The target was the protein component of bacterial ribonuclease P: MSQRNTFPKKLRLHNTRAIREVFEHGVYQSLGPIGVKYKMAEAKSSRFSISVKKKVGNAPCRNQIKRFIREAVRQERMYLNHAFDICFFVTNPPKYKLESAKVRHQVRRLFNDLNLEPIK

The starting binder was a nanobody, numbered here sequentially along its chain: QVQLVESGGGLVQAGGSLRLSCAASGYISSIPAMGWFRQAPGKEREGVAAMLWALPIALYADSVKGRFTISRDKGKNTVYLQMDSLKPEDTATYYCAARRFGSPGGTYGQWGQGTQVTVSS

Structure prediction before any mutation:
């Protein structure tokens, strides 16, 4: 394989308890039709989960949305200087066509806002 | 536009304490982080402490670790700097700063007017 995996296992938040902690105790942020909840990670590195509800669309539609979010996370996670557990979710059909570049821009904005650089 | 107004500066004896406040107003719905900076005469401005707005994650300059504490009250849109065990070298103008939403690399784009802290020996 000459290219990076779209979403390596080390980036995945699969632990049901950890996901529940994020949804129960995490901070909410809206990225348009994409909801986000996040908290400080329990692990040493950031982990991500992505959920798209069946009512959002058919399987190809839901998989495309998941792919846009995964690619955005892969490309923008360099802005996270601290470890977070982050859950992305889409529960309702978007009112406009989602585009990969706009999803990436919104994810970049979120990750940059969570960045706290060493004080110079 | 965000306005930042510092208060709480003054004259204090070495070993004493001061608490600085920075009230944010205006377009504040998306301030991701706030910080305190200081500048003594003849020196470059330096960072003192910073914290994220949404989560209690803070960083400190080595020279103030253990003596200064940054905190915030989200309900009052205010960030604080508790300064304990003050030393003459802490004498400076202290500035509150806020990151603008979407700013690269931790850049602070909004600044207060500054408040003077003078520590006498």
């Amino acid at each position: 394989m000459s290219q990076r995996n779209t979403f390596p296992k080390k980036l995945r938040l699969h632990n049901t308890r950890a996901i529940r902690e994020v949804f129960e105790h995490g901070v909410y942020q809206s990225l348009g039709p994409i909801g986000v909840k996040y908290k400080m990670a329990e692990a040493k590195s950031s982990r991500f989960s992505i959920s798209v509800k069946k009512k959002v669309g058919n399987a190809p539609c839901r998989n495309q949305i998941k792919r846009f979010i995964r690619e955005a996370v892969r490309q923008e996670r360099m802005y996270l200087n601290h470890a977070f557990d982050i859950c992305f979710f889409v529960t309702n059909p978007p009112k406009y066509k989602l585009e990969s570049a706009k999803v990436r821009h919104q994810v970049r904005r979120l990750f940059n806002d969570l960045n706290l650089e060493p004080i110079k | 536009q965000v306005q930042l107004v510092e208060s709480g500066g003054g004259l204090v004896q070495a070993g004493g304490s001061l608490r600085l406040s920075c009230a944010a107003s205006g377009y504040i719905s998306s301030i991701p982080a706030m910080g305190w900076f200081r500048q003594a005469p003849g020196k470059e401005r330096e960072g003192v402490a910073a914290m994220l707005w949404a989560l209690p994650i803070a960083l400190y300059a080595d020279s103030v670790k253990g003596r200064f504490t940054i905190s915030r009250d989200k309900g009052k849109n205010t960030v604080y700097l508790q300064m304990d065990s003050l030393k003459p070298e802490d004498t400076a103008t202290y500035y509150c700063a806020a990151r603008r939403f979407g700013s690269p690399g931790g850049t602070y784009g909004q600044w207060g007017q500054g408040t003077q802290v003078t520590v006498s020996s």

All structures and changes in binding described here were predicted by computation, and none was measured.

The first variant changed G to L at position 102, in the binder's CDR3 loop, where the glycine grazed target N112 and D113. Swapped into the parent, the best design so far, the mutation was predicted to impair binding and was dropped. No reliable pose emerged, but leucine may have needed more room, or allowed less backbone freedom, than glycine.

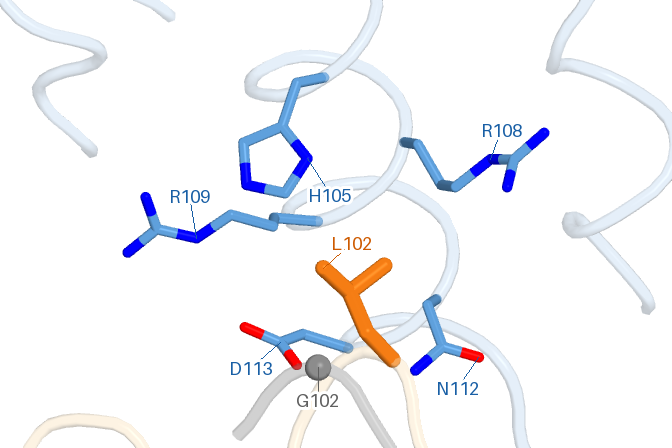
G to L at position 102, overlaid on the parent's pose near target R109, N112 and D113, with the old side chain gray, the new one orange and target residues blue. In every panel, a dashed line is a polar contact in that particular model; the text goes by what most predictions agree on, which may be fewer bonds.

The next variant combined R to K at position 99, G to D at position 102 and S to R at position 103. In the parent, R99 hydrogen-bonded to the backbone of target N112 and N115, and the backbone of S103 bonded to target N112. In the model, this variant seemed to bind about as strongly as the parent, which was retained. K99 preserved arginine's bonds, D102 brushed target R109, and R103 found no stable partner. Binder F101 traded its packing against target R109 for a backbone hydrogen bond, so gains and losses may have canceled.

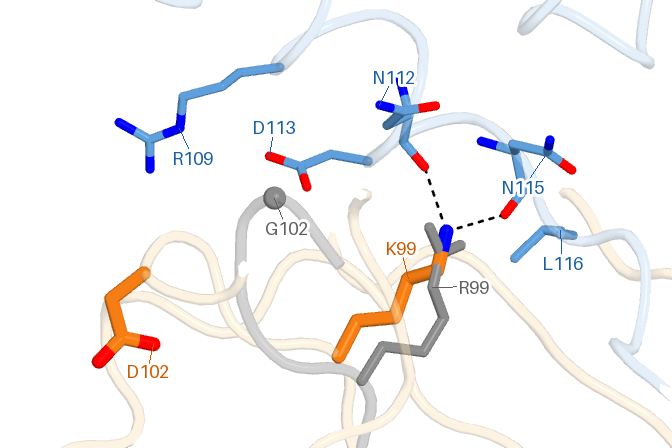
R to K at position 99 and G to D at position 102, with target R109, N112, D113 and N115.

In CDR2, A to V at position 54 enlarged a side chain that rested on target V27. When valine was put in, predicted affinity held, and the parent stayed. V54 reached target Y38 as well, but the added nonpolar contact apparently contributed little.

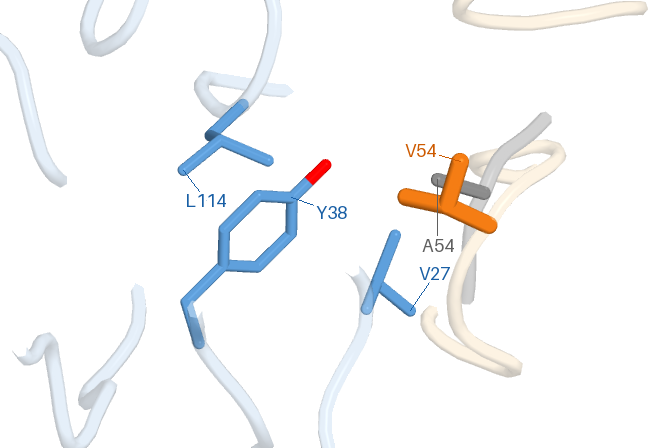
A to V at position 54, with target V27, Y38 and L114.

L to N at position 55 replaced a leucine lying against target V27, Y38 and F84. Following this mutation, computed binding was reduced, and leucine was kept. The variant could not be placed with confidence. A polar amide was probably a poor partner for these aliphatic and aromatic side chains.

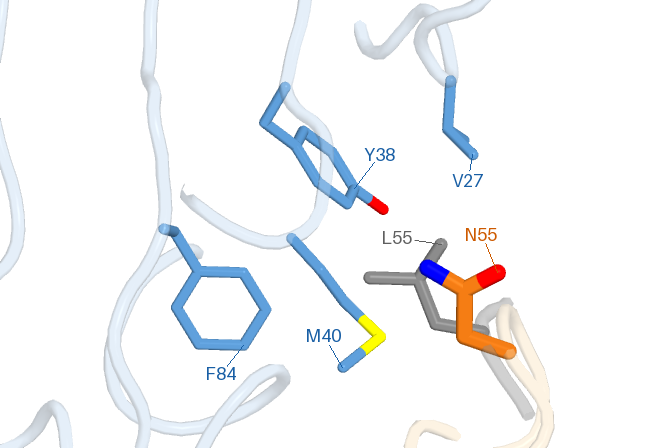
L to N at position 55, overlaid on the parent's pose near target V27, Y38, M40 and F84.

Another variant joined L to I at position 55, on that same patch, with L to K at position 59 and R to K at position 99. The old L59 touched target L116 and I119, while R99 bonded to the target backbone. Together the mutations were expected to leave binding as it was, and none was adopted. I55 and K99 reproduced the earlier contacts, and K59 kept leucine's partners while adding target H82. Lysine's long hydrocarbon stem may have stood in for leucine.

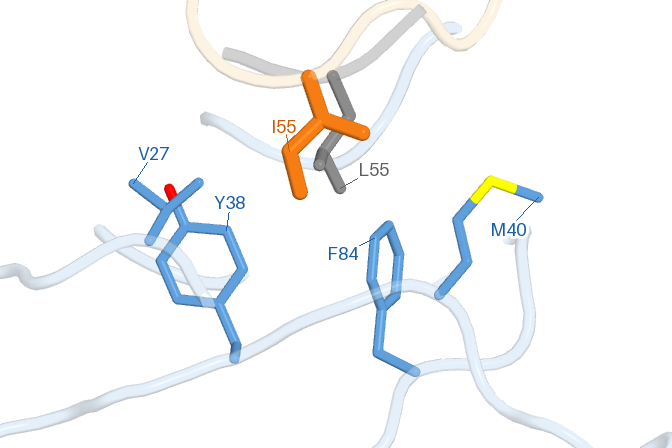
L to I at position 55, with target V27, Y38, M40 and F84.

L to Y at position 52 altered a CDR2 residue nestled among target F84, L114 and L116. Introduced into the parent, tyrosine impaired predicted binding and was discarded. There was no dependable pose to inspect, though a larger, hydroxyl-tipped ring plausibly fitted this hydrophobic cluster poorly.

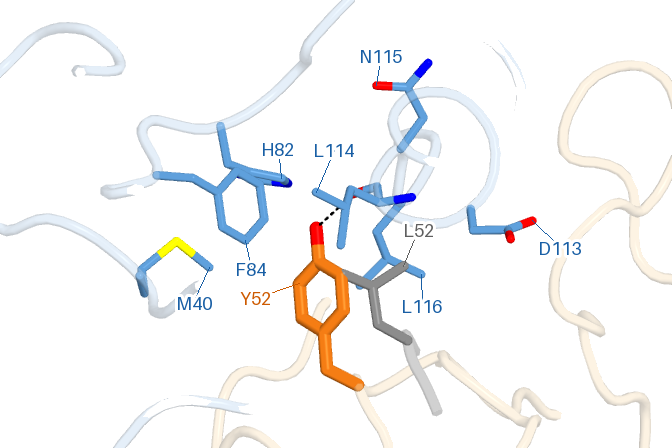
L to Y at position 52, with target F84, L114 and L116.

R to H at position 99 replaced the arginine that bonded to the backbone of target N112 and N115. This variant appeared in the model to bind less strongly than the parent, so arginine remained. Its pose was uncertain. Since lysine had preserved the bonds, the site probably required a long, positively charged donor, whereas histidine is shorter and mostly neutral.

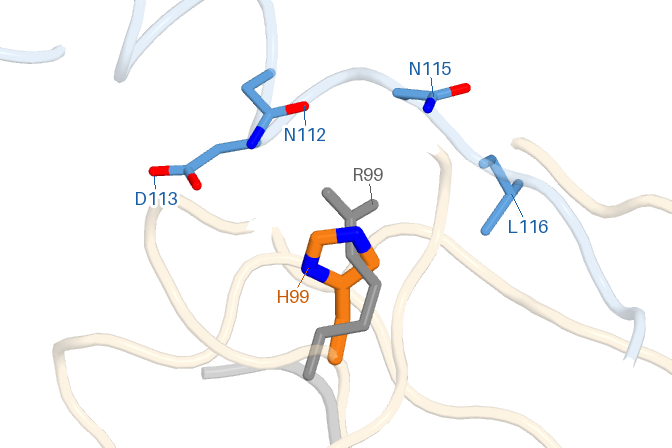
R to H at position 99, with target N112, D113 and N115.

L to Y at position 55 put an aromatic ring where leucine met target V27, Y38 and F84. Following the mutation, modeled binding was essentially unaltered, and the parent was kept. Y55 left V27 and Y38, lay against target K39, M40 and F84, and hydrogen-bonded to the M40 backbone. The new interactions seemed to compensate for the old.

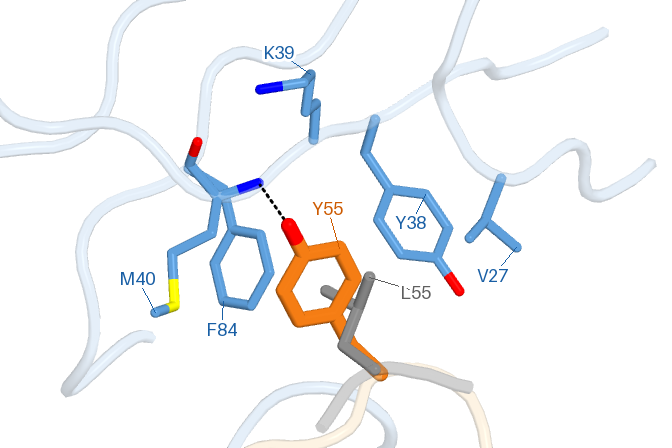
L to Y at position 55, with target V27, Y38, K39, M40 and F84.

L to I at position 59 moved the branch point of a side chain touching target L116 and I119. The mutation was expected to improve binding, and this variant became the parent. I59 kept both partners and added target E117. Elsewhere, binder framework residue F37 met target K120, although binder F101 lost its packing on target R109. Because the two isomers are similarly hydrophobic, the gain probably came from shape.

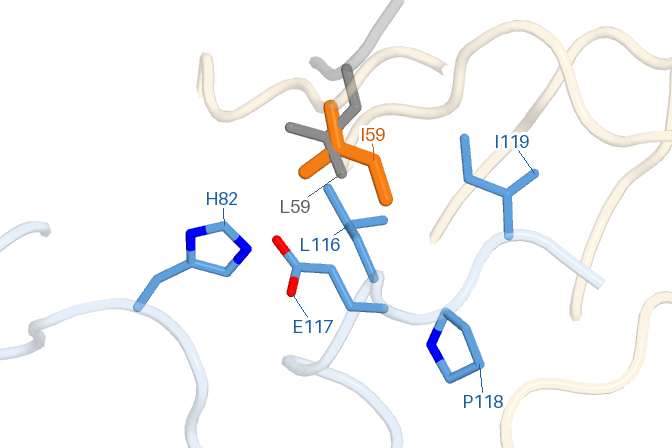
L to I at position 59, with target L116, E117 and I119.

The next variant carried A to N at position 54, I to L at position 57 and F to Y at position 101. In the parent, A54 touched target V27, I57 touched target M40, H82 and F84, and F101 touched target D113. When all three were introduced, predicted affinity rose, and they were carried forward. N54 stayed on V27, and L57 exchanged F84 for target L116. Y101 lay against target R109 and D113 and hydrogen-bonded to target Q29. Its new hydroxyl offered one explanation, but the gain could not be assigned to any single mutation.

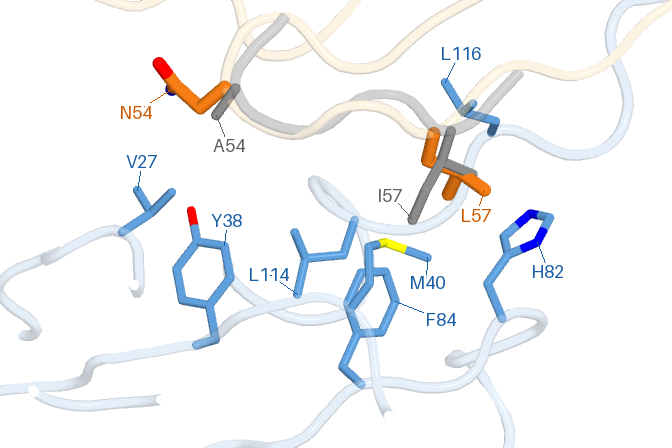
I to L at position 57 and A to N at position 54, with target V27, M40, H82, F84 and L116.

P to V at position 32, in CDR1, was then combined with two reversions, I to L at position 59 and Y to F at position 101. P32 rested on target D113, I59 on target L116, E117 and I119, and Y101 engaged target Q29, R109 and D113. By prediction, the variant seemed to bind about as well as the parent, and it was not adopted. V32 still met D113, L59 exchanged E117 for target H82, and F101 lost the Q29 bond and only skimmed its other partners. These contacts did not explain why the reversions carried no evident cost.

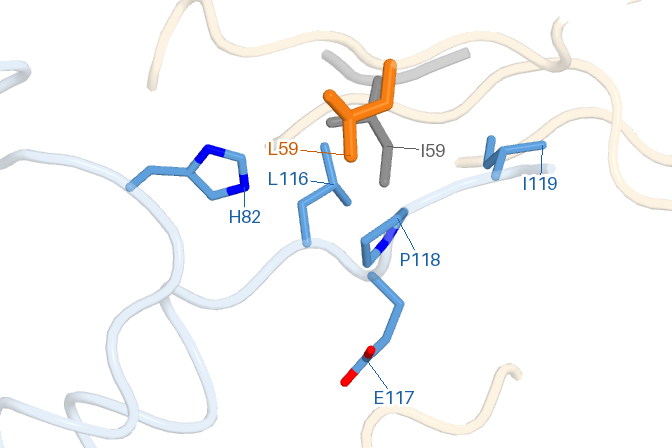
I to L at position 59, with target H82, L116, E117 and I119.

P to A at position 32 removed the proline ring that rested on target D113. Swapped into the parent, alanine boosted predicted binding and was kept. A32 made no lasting target contact itself. However, binder A50 now met target I119, binder R99 bonded to the backbone of target D113, and binder Y101 packed against target Q29. Removing the rigid ring may have let neighboring loops settle more favorably.

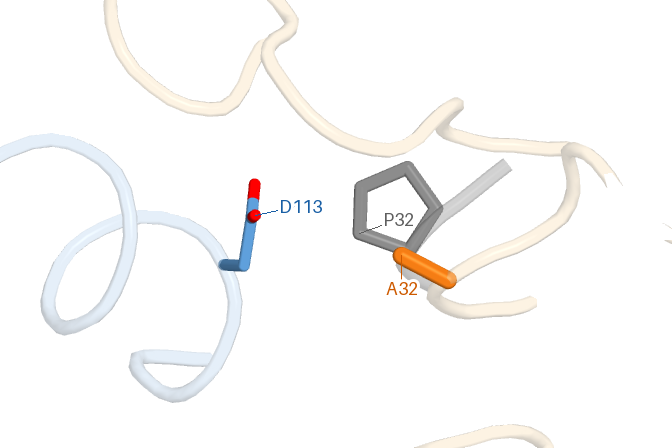
P to A at position 32, with target D113.

P to F at position 104 changed a CDR3 residue with no consistent target contact. The variant appeared, as modeled, to bind about as strongly as the parent, which stayed in place. F104 also found no partner, and binder A50 lost its contact with target I119. The added hydrophobic surface apparently had nothing to cover.

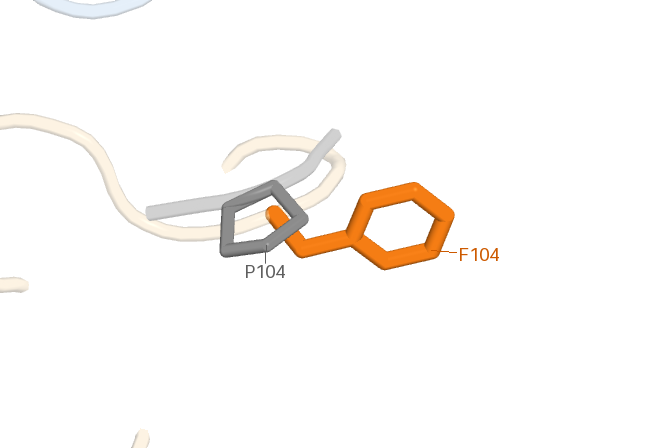
P to F at position 104, with no target residue close enough to be drawn.

L to I at position 52 reshaped the side chain set among target F84, L114 and L116. When isoleucine was put in, computed affinity fell, so leucine was retained. I52 touched L114 and L116 but no longer reached F84. Together with the tyrosine result, this suggested that the cluster selected for leucine's shape as well as its hydrophobicity.

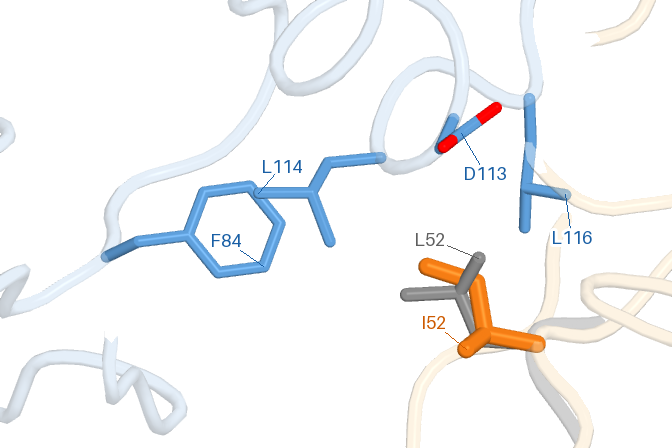
L to I at position 52, with target F84, L114 and L116.

L to Y at position 55 was tried again in the current parent, where leucine spanned target V27, Y38, K39, M40 and F84. Following the mutation, predicted binding was greatly reduced, and the variant was rejected. As before, Y55 met K39, M40 and F84 and bonded to the M40 backbone. Binder L57 gained target F84, but binder L52, N54 and P56 lost target F84, V27 and M40, respectively. Leucine now reached K39 and M40 itself, so tyrosine probably offered little new while displacing its neighbors. A mutation that was neutral in one parent had become costly in another.

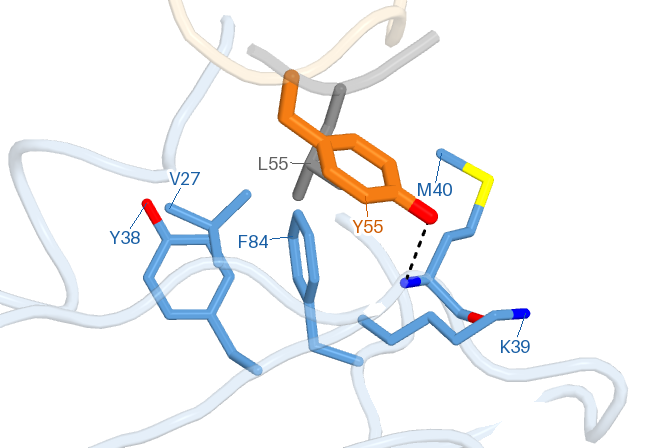
L to Y at position 55, with target V27, Y38, K39, M40 and F84.

T to E at position 107 placed a negative charge on a CDR3 residue that lightly touched target K120. The mutation was expected to leave binding unchanged and was not kept. E107 formed no steady contact, perhaps because exposed, flexible charges are already well satisfied by water.

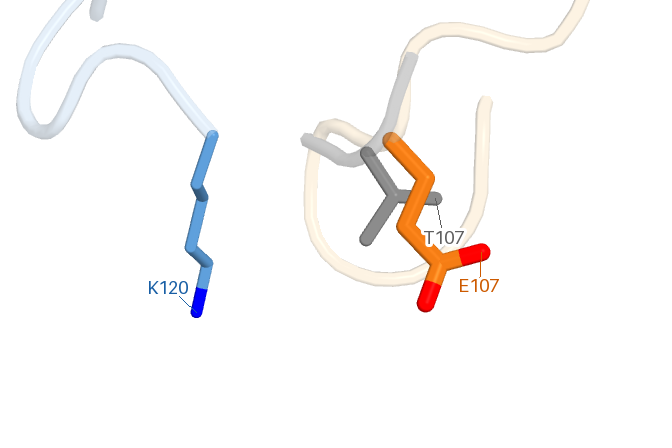
T to E at position 107, with target K120.

L to D at position 57 replaced a leucine lying against target M40, H82 and L116. Placed in the parent, aspartate severely impaired predicted binding and was discarded. No trustworthy pose was obtained. The likely causes were lost hydrophobic packing and the cost of stripping water from a carboxylate.

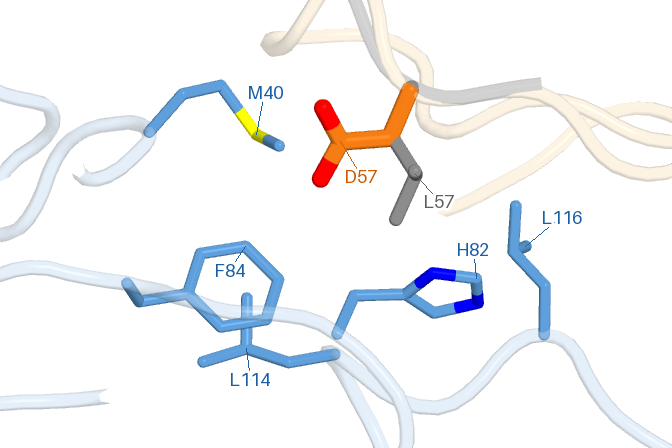
L to D at position 57, overlaid on the parent's pose near target M40, H82, F84 and L116.

The best design overall was therefore the last parent: QVQLVESGGGLVQAGGSLRLSCAASGYISSIAAMGWFRQAPGKEREGVAAMLWNLPLAIYADSVKGRFTISRDKGKNTVYLQMDSLKPEDTATYYCAARRYGSPGGTYGQWGQGTQVTVSS

It carried P to A at position 32, A to N at position 54, I to L at position 57, L to I at position 59 and F to Y at position 101. Its interface was modeled with confidence, and it was predicted to bind far better than the starting nanobody.

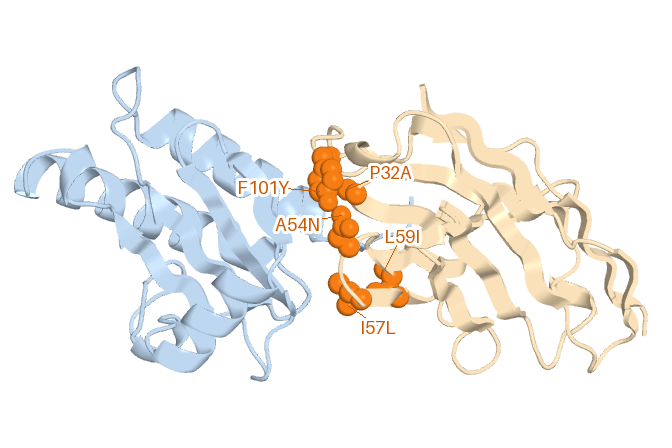
The whole final complex, with the target pale blue, the binder pale orange and side chains that differ from the start shown as orange spheres.

Above all, the predictions favored aliphatic CDR2 side chains fitted to the target's largely hydrophobic surface. Binder L52 sat among target F84, L114 and L116; L55 covered target V27, Y38 to M40 and F84; L57 met target M40, H82 and L116; and I59 lay along target L116, E117 and I119. In CDR3, they favored a long, positively charged donor at position 99 for the target backbone around N115, an aromatic ring at 101 near target Q29 and D113, and glycine at 102, whose backbone bonded to D113 in the final complex. Alanine was preferred to proline at binder position 32, apparently for indirect reasons, while single mutations at 54, 104 and 107 made little difference. The predictions argued against tyrosine or isoleucine at 52, asparagine at 55, aspartate at 57, histidine at 99 and leucine at 102, and against tyrosine at 55 once leucine covered the wider patch.